Client: The target is a type II toxin-antitoxin system HicB family antitoxin from Lactobacillaceae.

Target sequence: MSESKFTSYPAVFSQVGHPITVVFPDIPELTVSGENYAEAIVNATTSLKRYLEKNRNSNPSSKPSALKNVRDSFPKNLVQLVAVELNN

Starting nanobody: QVQLVESVGGLVQPGDSLRLSCAASGPNFSEYEFAWFRQVPGKEREFVSHIRRDGSTDYADSVEGRFTISRDSAKRTVYLQMNTLAPEDTAAYYCAAILRVKYDGETVAYVVSWGQGTLVTVSS

Predicted structure:
Amino acid sequence: MSESKFTSYPAVFSQVGHPITVVFPDIPELTVSGENYAEAIVNATTSLKRYLEKNRNSNPSSKPSALKNVRDSFPKNLVQLVAVELNN
Amino acid sequence: QVQLVESVGGLVQPGDSLRLSCAASGPNFSEYEFAWFRQVPGKEREFVSHIRRDGSTDYADSVEGRFTISRDSAKRTVYLQMNTLAPEDTAAYYCAAILRVKYDGETVAYVVSWGQGTLVTVSS
């Protein structure tokens, strides 16, 4: 088994009230939320990690979109990379 | 809270070496883990190297044996030594600061801050 490695996906953060909602354009079924920005990032990272581990062998052709392209598509949202450490 | 600034990259030739640095400002340098990522325009940002608090390191397969990550707590700086550079190493390089926390029964490492990126070009 290789050592831990990171992979990243762009995420779009809502700007409307509480909770802060986080969506992944490349993984539409994955939506999380947090009461504040820090919680939203931790929840997004945790949920993305679990998703990728569950789907390790079933998603061979999916690639994360480029951050710039997602920012261009969501110019009024905070868009940031969520990087996930994957072990094994 | 932590801010990261990468050194100026460069234009080099195949076989050359280059050392990048990433200055971390703000408190608690010793609490972070650090990583380097790189990105070719139009592509995903990919993992390059990781250094943990205990000094252990990991590398992407494509750079292992050629690149070395290190840190200097006194200077609050992270380094990436890049040897035997090839055209495929051409990219914008980003440093990242990482916190590792316990969450919902497991340990999660998340990026708290990204550097602005610095371009390294290896001529073909």

Consultant: Every structure and binding outcome here is a computer prediction, not a measurement.

Client: Numbering each chain sequentially, what does the first trial, His50→Met/Glu106→Gln, do to the nanobody?

Consultant: His50 in CDR2 rests on target Phe6, and Glu106 in CDR3 forms salt bridges with target Lys49 and Arg50. The pair is predicted to be harmful, so the starting design remains the parent, the best so far. Met50 still meets Phe6, but Gln106 only grazes target Lys49 and Glu53. Lost charge pairing is the likely cost, though neither mutation is tested alone.

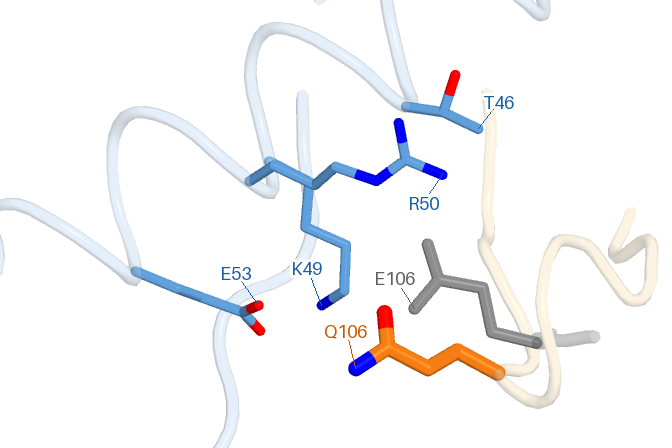
Glu106→Gln, with the old side chain gray, the new one orange, and target Thr46, Lys49, Arg50 and Glu53 blue. Throughout, dashed lines are the polar contacts of just the one model drawn; the description keeps to bonds found in a majority of the models.

Client: What about Asp104→Gln/Glu106→Trp?

Consultant: Both acids pair with target Arg50, and Glu106 also with Lys49. Replacing them is predicted to be harmful. Trp106 lies against Arg50, Gln104 scarcely reaches the target, and binder Tyr103 leaves target Thr46. Aromatic bulk seems a poor substitute for salt bridges on this basic patch.

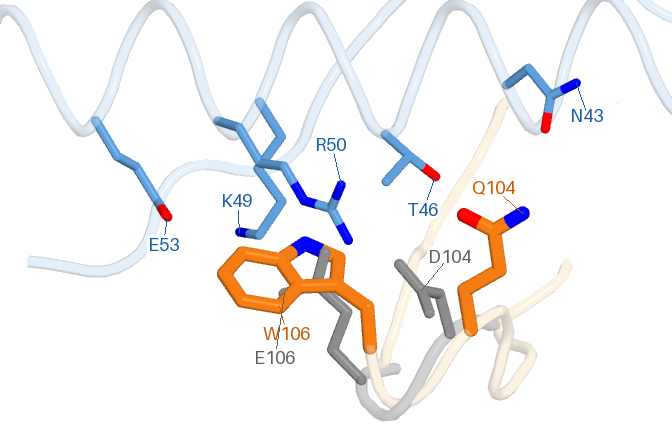
Asp104→Gln/Glu106→Trp beside target Asn43, Lys49 and Arg50.

Client: And Lys102→Arg/Val108→Ile?

Consultant: In CDR3, Lys102 has no lasting target contact, while Val108 sits on Thr45 and Thr46 of a target helix. This trial is predicted to be helpful and becomes the parent. Arg102 also lacks a steady partner, and Ile108 keeps both threonines. Its extra carbon may fill the space better, although Arg102 could contribute.

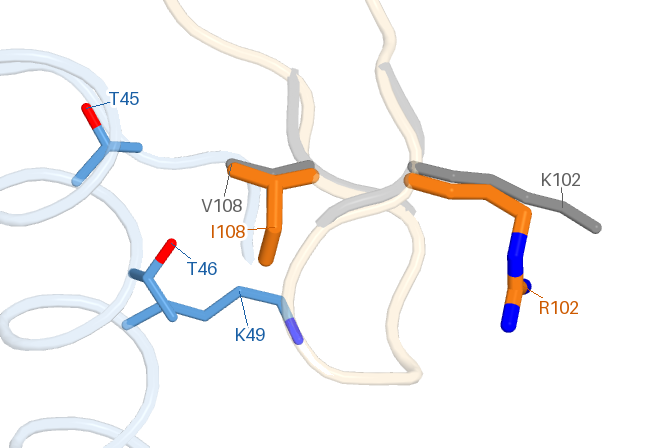
Lys102→Arg/Val108→Ile with target Thr45, Thr46 and Lys49.

Client: How does Arg100→Lys/Ala109→Ser fare?

Consultant: Arg100 forms a salt bridge with target Glu85, and Ala109 brushes target Thr45, Ala83 and Glu85. Together the mutations are predicted to be harmful. Lys100 keeps the bridge and Ser109 adds a hydrogen bond to Glu85, so their own contacts don't explain it. The loop may shift unfavorably: binder Ile108 trades target Thr45 for Lys49, and binder Glu106 nears the like-charged target Glu53.

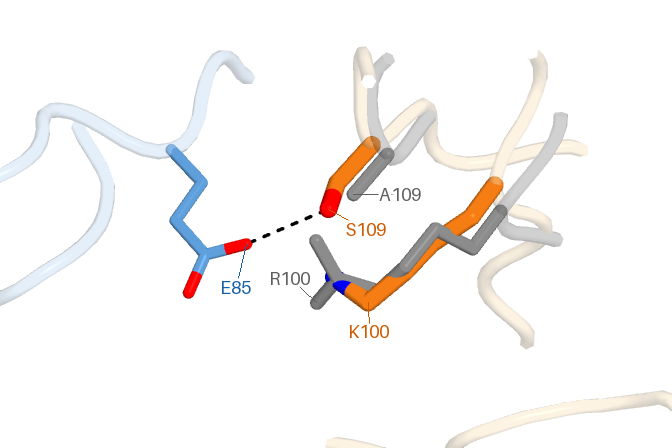
Arg100→Lys/Ala109→Ser beside target Glu85.

Client: What happens with Asp104→Asn/Ala109→Gln?

Consultant: Asp104 pairs with target Arg50, and little Ala109 only skims the surface around target Glu85. The change is predicted to be very harmful, leaving no reliable binding pose. Glutamine may be too large for position 109, but its effect can't be separated from the lost charge.

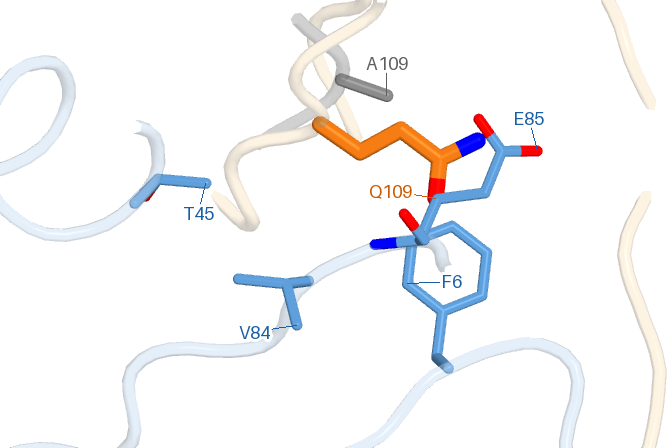
Ala109→Gln overlaid on the parent's pose, with target Phe6, Thr45, Val84 and Glu85.

Client: And Ile98→Val/Ile108→Asn/Tyr110→Lys?

Consultant: All three CDR3 residues lie against the target: Ile98 on Phe6, Ile108 on Thr45 and Thr46, and Tyr110 on Ile41, Val42 and Thr45. This combination is predicted to be severely harmful. The complex is too uncertain to read contacts from, but polar and charged replacements plausibly spoil this largely nonpolar packing.

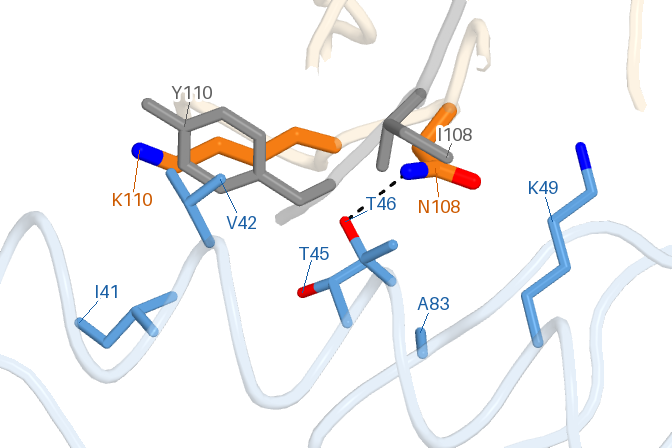
Ile108→Asn/Tyr110→Lys with target Ile41, Val42, Thr45 and Thr46.

Client: What does Asp58→His/Arg100→Asn do?

Consultant: Asp58 in CDR2 leans on target Lys5, and Arg100 bridges to target Glu85. The prediction is that this is very harmful, with no dependable pose. Short, neutral asparagine cannot form that salt bridge, which may be part of the reason.

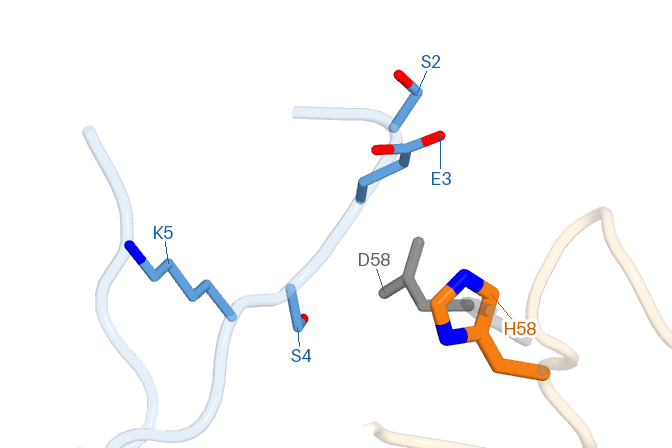
Asp58→His near target Ser2, Glu3, Ser4 and Lys5.

Client: How about Tyr59→Ile/Asp104→Gln?

Consultant: Tyr59 just reaches target Lys5, while Asp104 has its salt bridge with target Arg50. These mutations are predicted to be harmless, making about no difference, and the parent stays. Ile59 has no steady contact, and Gln104 hydrogen-bonds to Arg50. The charge at 104 thus looks dispensable, which points to position 106 as the likelier problem in Asp104→Gln/Glu106→Trp.

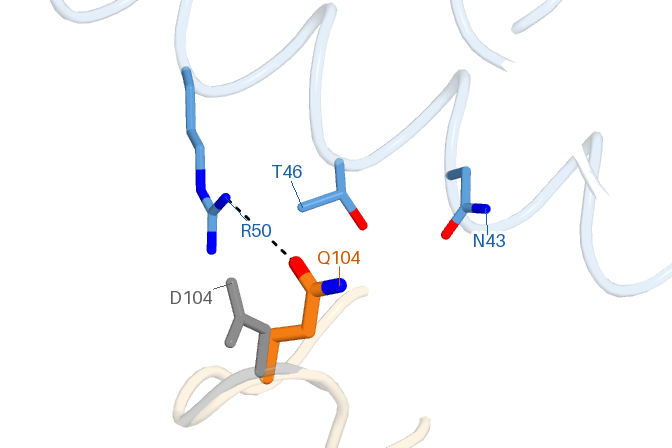
Asp104→Gln with target Asn43, Thr46 and Arg50.

Client: What comes of Asp58→Asn/Thr107→Ser/Val112→Ser?

Consultant: Asp58 touches target Lys5, and the two CDR3 residues have no regular partner. The trio is predicted to be helpful and is carried forward. Asn58 hydrogen-bonds to the backbone of target Ser4, Ser107 grazes target Lys49, and Ser112 stays free. A neutral amide may suit the neighborhood of target Glu3 better than an acid, but the gain belongs to the set.

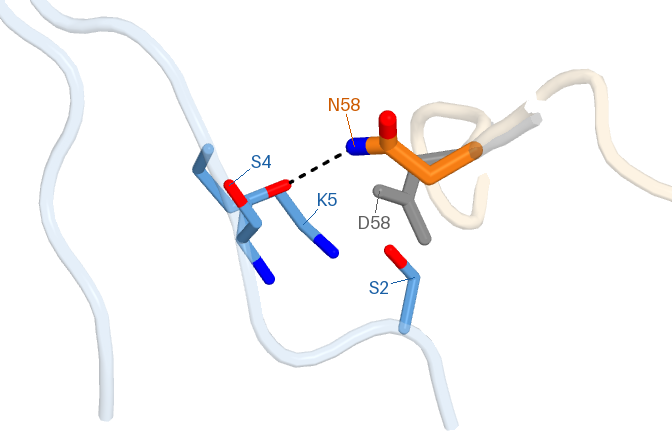
Asp58→Asn beside target Ser2, Ser4 and Lys5.

Client: And Tyr59→Ser/Tyr110→Phe?

Consultant: Tyr59 lightly touches target Lys5, and Tyr110 covers target Ile41, Val42 and Thr45. Exchanging both tyrosines is predicted to be harmful. Phe110 keeps those partners and Ser59 skims target Glu3, but binder Ile108 loses target Thr46. CDR3 may sit less snugly, though the contacts don't reveal which mutation is responsible.

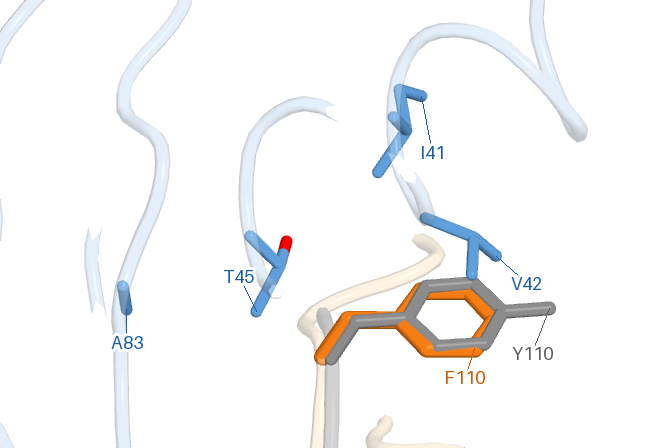
Tyr110→Phe with target Ile41, Val42, Thr45 and Ala83.

Client: What about Ile98→Leu/Ala109→Asp/Val111→Ile?

Consultant: In this parent, Ile98 and Ala109 both rest on target Phe6, and Val111 brushes target Ile41 and Ala83. The trial is predicted to be highly harmful, and no trustworthy pose emerges. One suspect is Asp109, which would put a negative charge beside an aromatic ring and near target Glu85.

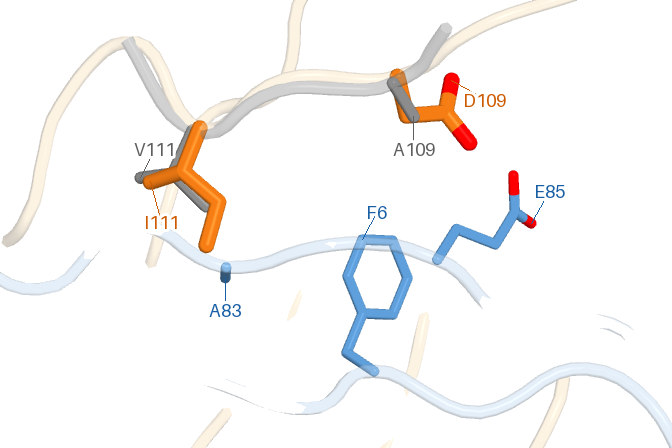
Ala109→Asp/Val111→Ile overlaid on the parent's pose, with target Phe6, Ala83 and Glu85.

Client: How does Tyr103→Val/Ser107→Ala turn out?

Consultant: Tyr103 in CDR3 lies across target Val42 and Thr46 and hydrogen-bonds to Asn43, while Ser107 hardly meets target Lys49. This pair is predicted to be helpful, giving a new parent. Val103 keeps only Thr46, and Ala107 has no stable contact. The contacts don't explain the gain; perhaps smaller side chains let the loop settle more easily.

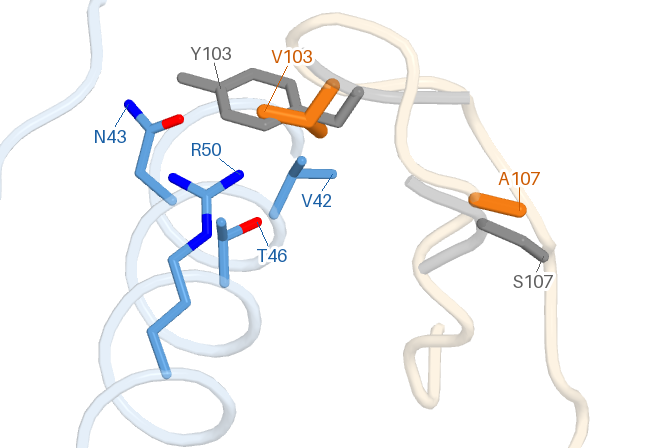
Tyr103→Val/Ser107→Ala near target Val42, Asn43, Thr46 and Arg50.

Client: And Arg52→Ile/Tyr59→Lys?

Consultant: From CDR2, Arg52 forms a salt bridge with target Glu85, and Tyr59 now grazes target Glu3. Changing them is predicted to be very harmful. Neither new residue holds a contact, and binder framework residue Arg45 loses a backbone hydrogen bond to target Ser8. Since Tyr59 is peripheral, the missing salt bridge is the likelier cause.

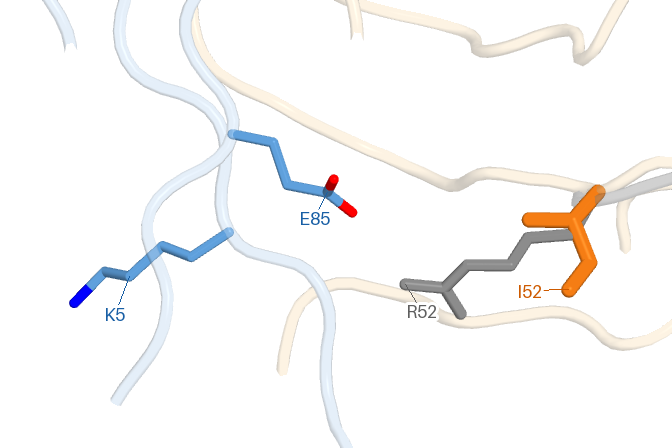
Arg52→Ile with target Lys5 and Glu85.

Client: What does Ile98→Lys/Asp104→Glu do?

Consultant: Ile98 sits against target Phe6, and Asp104 by now only brushes target Arg50. The result is predicted to be strongly harmful. Glu104 gains a salt bridge to Arg50, but Lys98 makes only glancing contact with target Phe6 and Glu85. In the binder framework, Phe37, Arg45 and Phe47 lose target Ala83, Ser8 and Lys5, respectively. A charge in the nonpolar cluster around Phe6 probably costs more than the bridge repays.

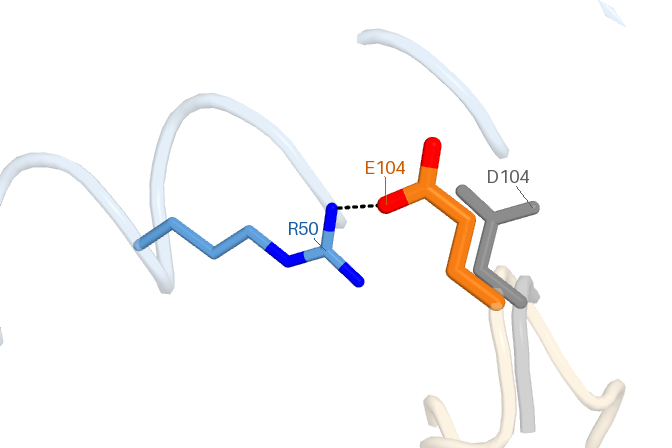
Asp104→Glu beside target Arg50.

Client: How about Asn58→Tyr/Asp104→Phe/Ile108→His?

Consultant: Asn58 and Asp104 lightly touch target Lys5 and Arg50, respectively, while Ile108 rests on target Thr45 and Thr46. These are predicted to be very harmful together, with no clear binding arrangement. The three rings may crowd the interface, and histidine would also replace aliphatic packing with something more polar.

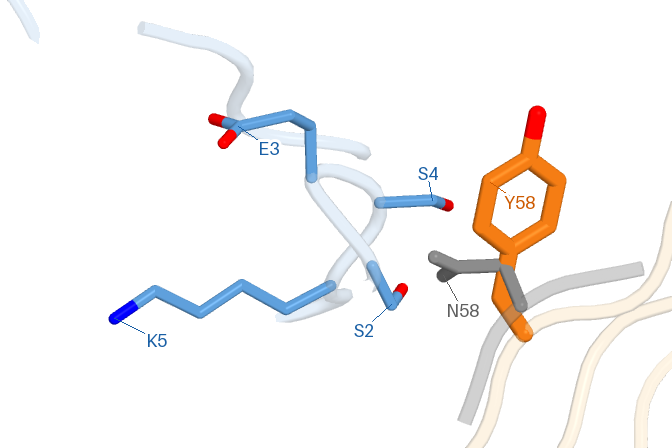
Asn58→Tyr near target Ser2, Glu3, Ser4 and Lys5.

Client: And Arg52→His/Arg100→His/Tyr110→Phe?

Consultant: Both arginines pair with target Glu85, and Tyr110 lies on target Ile41, Val42 and Thr45. This set is predicted to be severely harmful and gives no credible pose. Histidine is shorter and mostly uncharged at neutral pH, so both salt bridges probably fail. Phe110 may add to the loss.

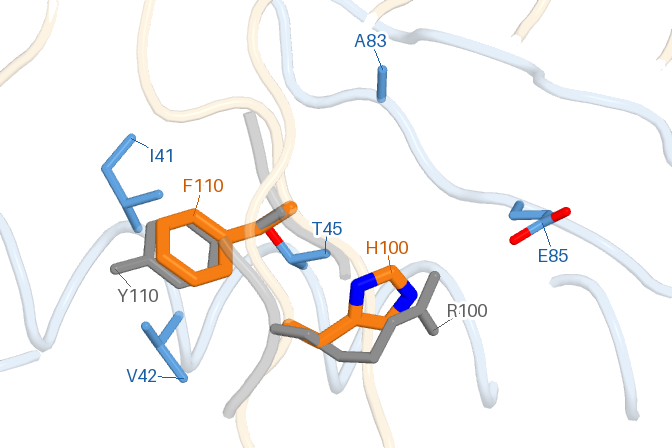
Arg100→His/Tyr110→Phe with target Ile41, Val42, Thr45 and Glu85.

Client: Which design comes out best overall?

Consultant: It is the parent formed in the Tyr103→Val/Ser107→Ala trial. Relative to the start, it carries Asp58→Asn/Lys102→Arg/Tyr103→Val/Thr107→Ala/Val108→Ile/Val112→Ser. Its predicted binding is far better, and its interface is modelled with confidence.

Final sequence: QVQLVESVGGLVQPGDSLRLSCAASGPNFSEYEFAWFRQVPGKEREFVSHIRRDGSTNYADSVEGRFTISRDSAKRTVYLQMNTLAPEDTAAYYCAAILRVRVDGEAIAYVSSWGQGTLVTVSS

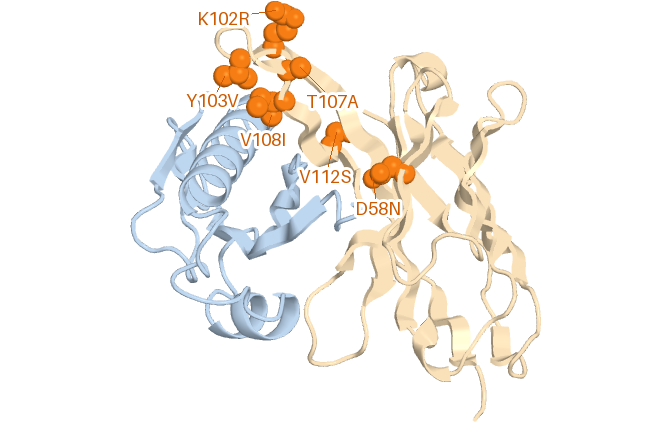
The whole final complex, with the target pale blue, the binder pale orange and side chains that differ from the start as orange spheres.

Client: So what does this target want from a binder?

Consultant: The predictions favor a largely nonpolar cradle for target Phe6, built from binder Phe37, Phe47, His50 and Ile98, and arginines at binder positions 52 and 100 to pair with target Glu85. Along the target helix, they favor binder Tyr110 over Ile41, Val42 and Thr45, a branched aliphatic residue at 108 over Thr45 and Thr46, and an acid at 106 facing Lys49 and Arg50. Binder Glu44, Arg45 and Trp114 add framework contacts, though no trial varies them.

There appears to be more freedom at binder positions 102, 103, 107 and 112, and a neutral amide can serve at 58 or 104. The predictions disfavor a charge at 98, polar replacements at 108, larger or more polar residues in place of Ala109, and removing the charges at 52, 100 or 106. Because every trial combines mutations, each of these preferences remains an inference.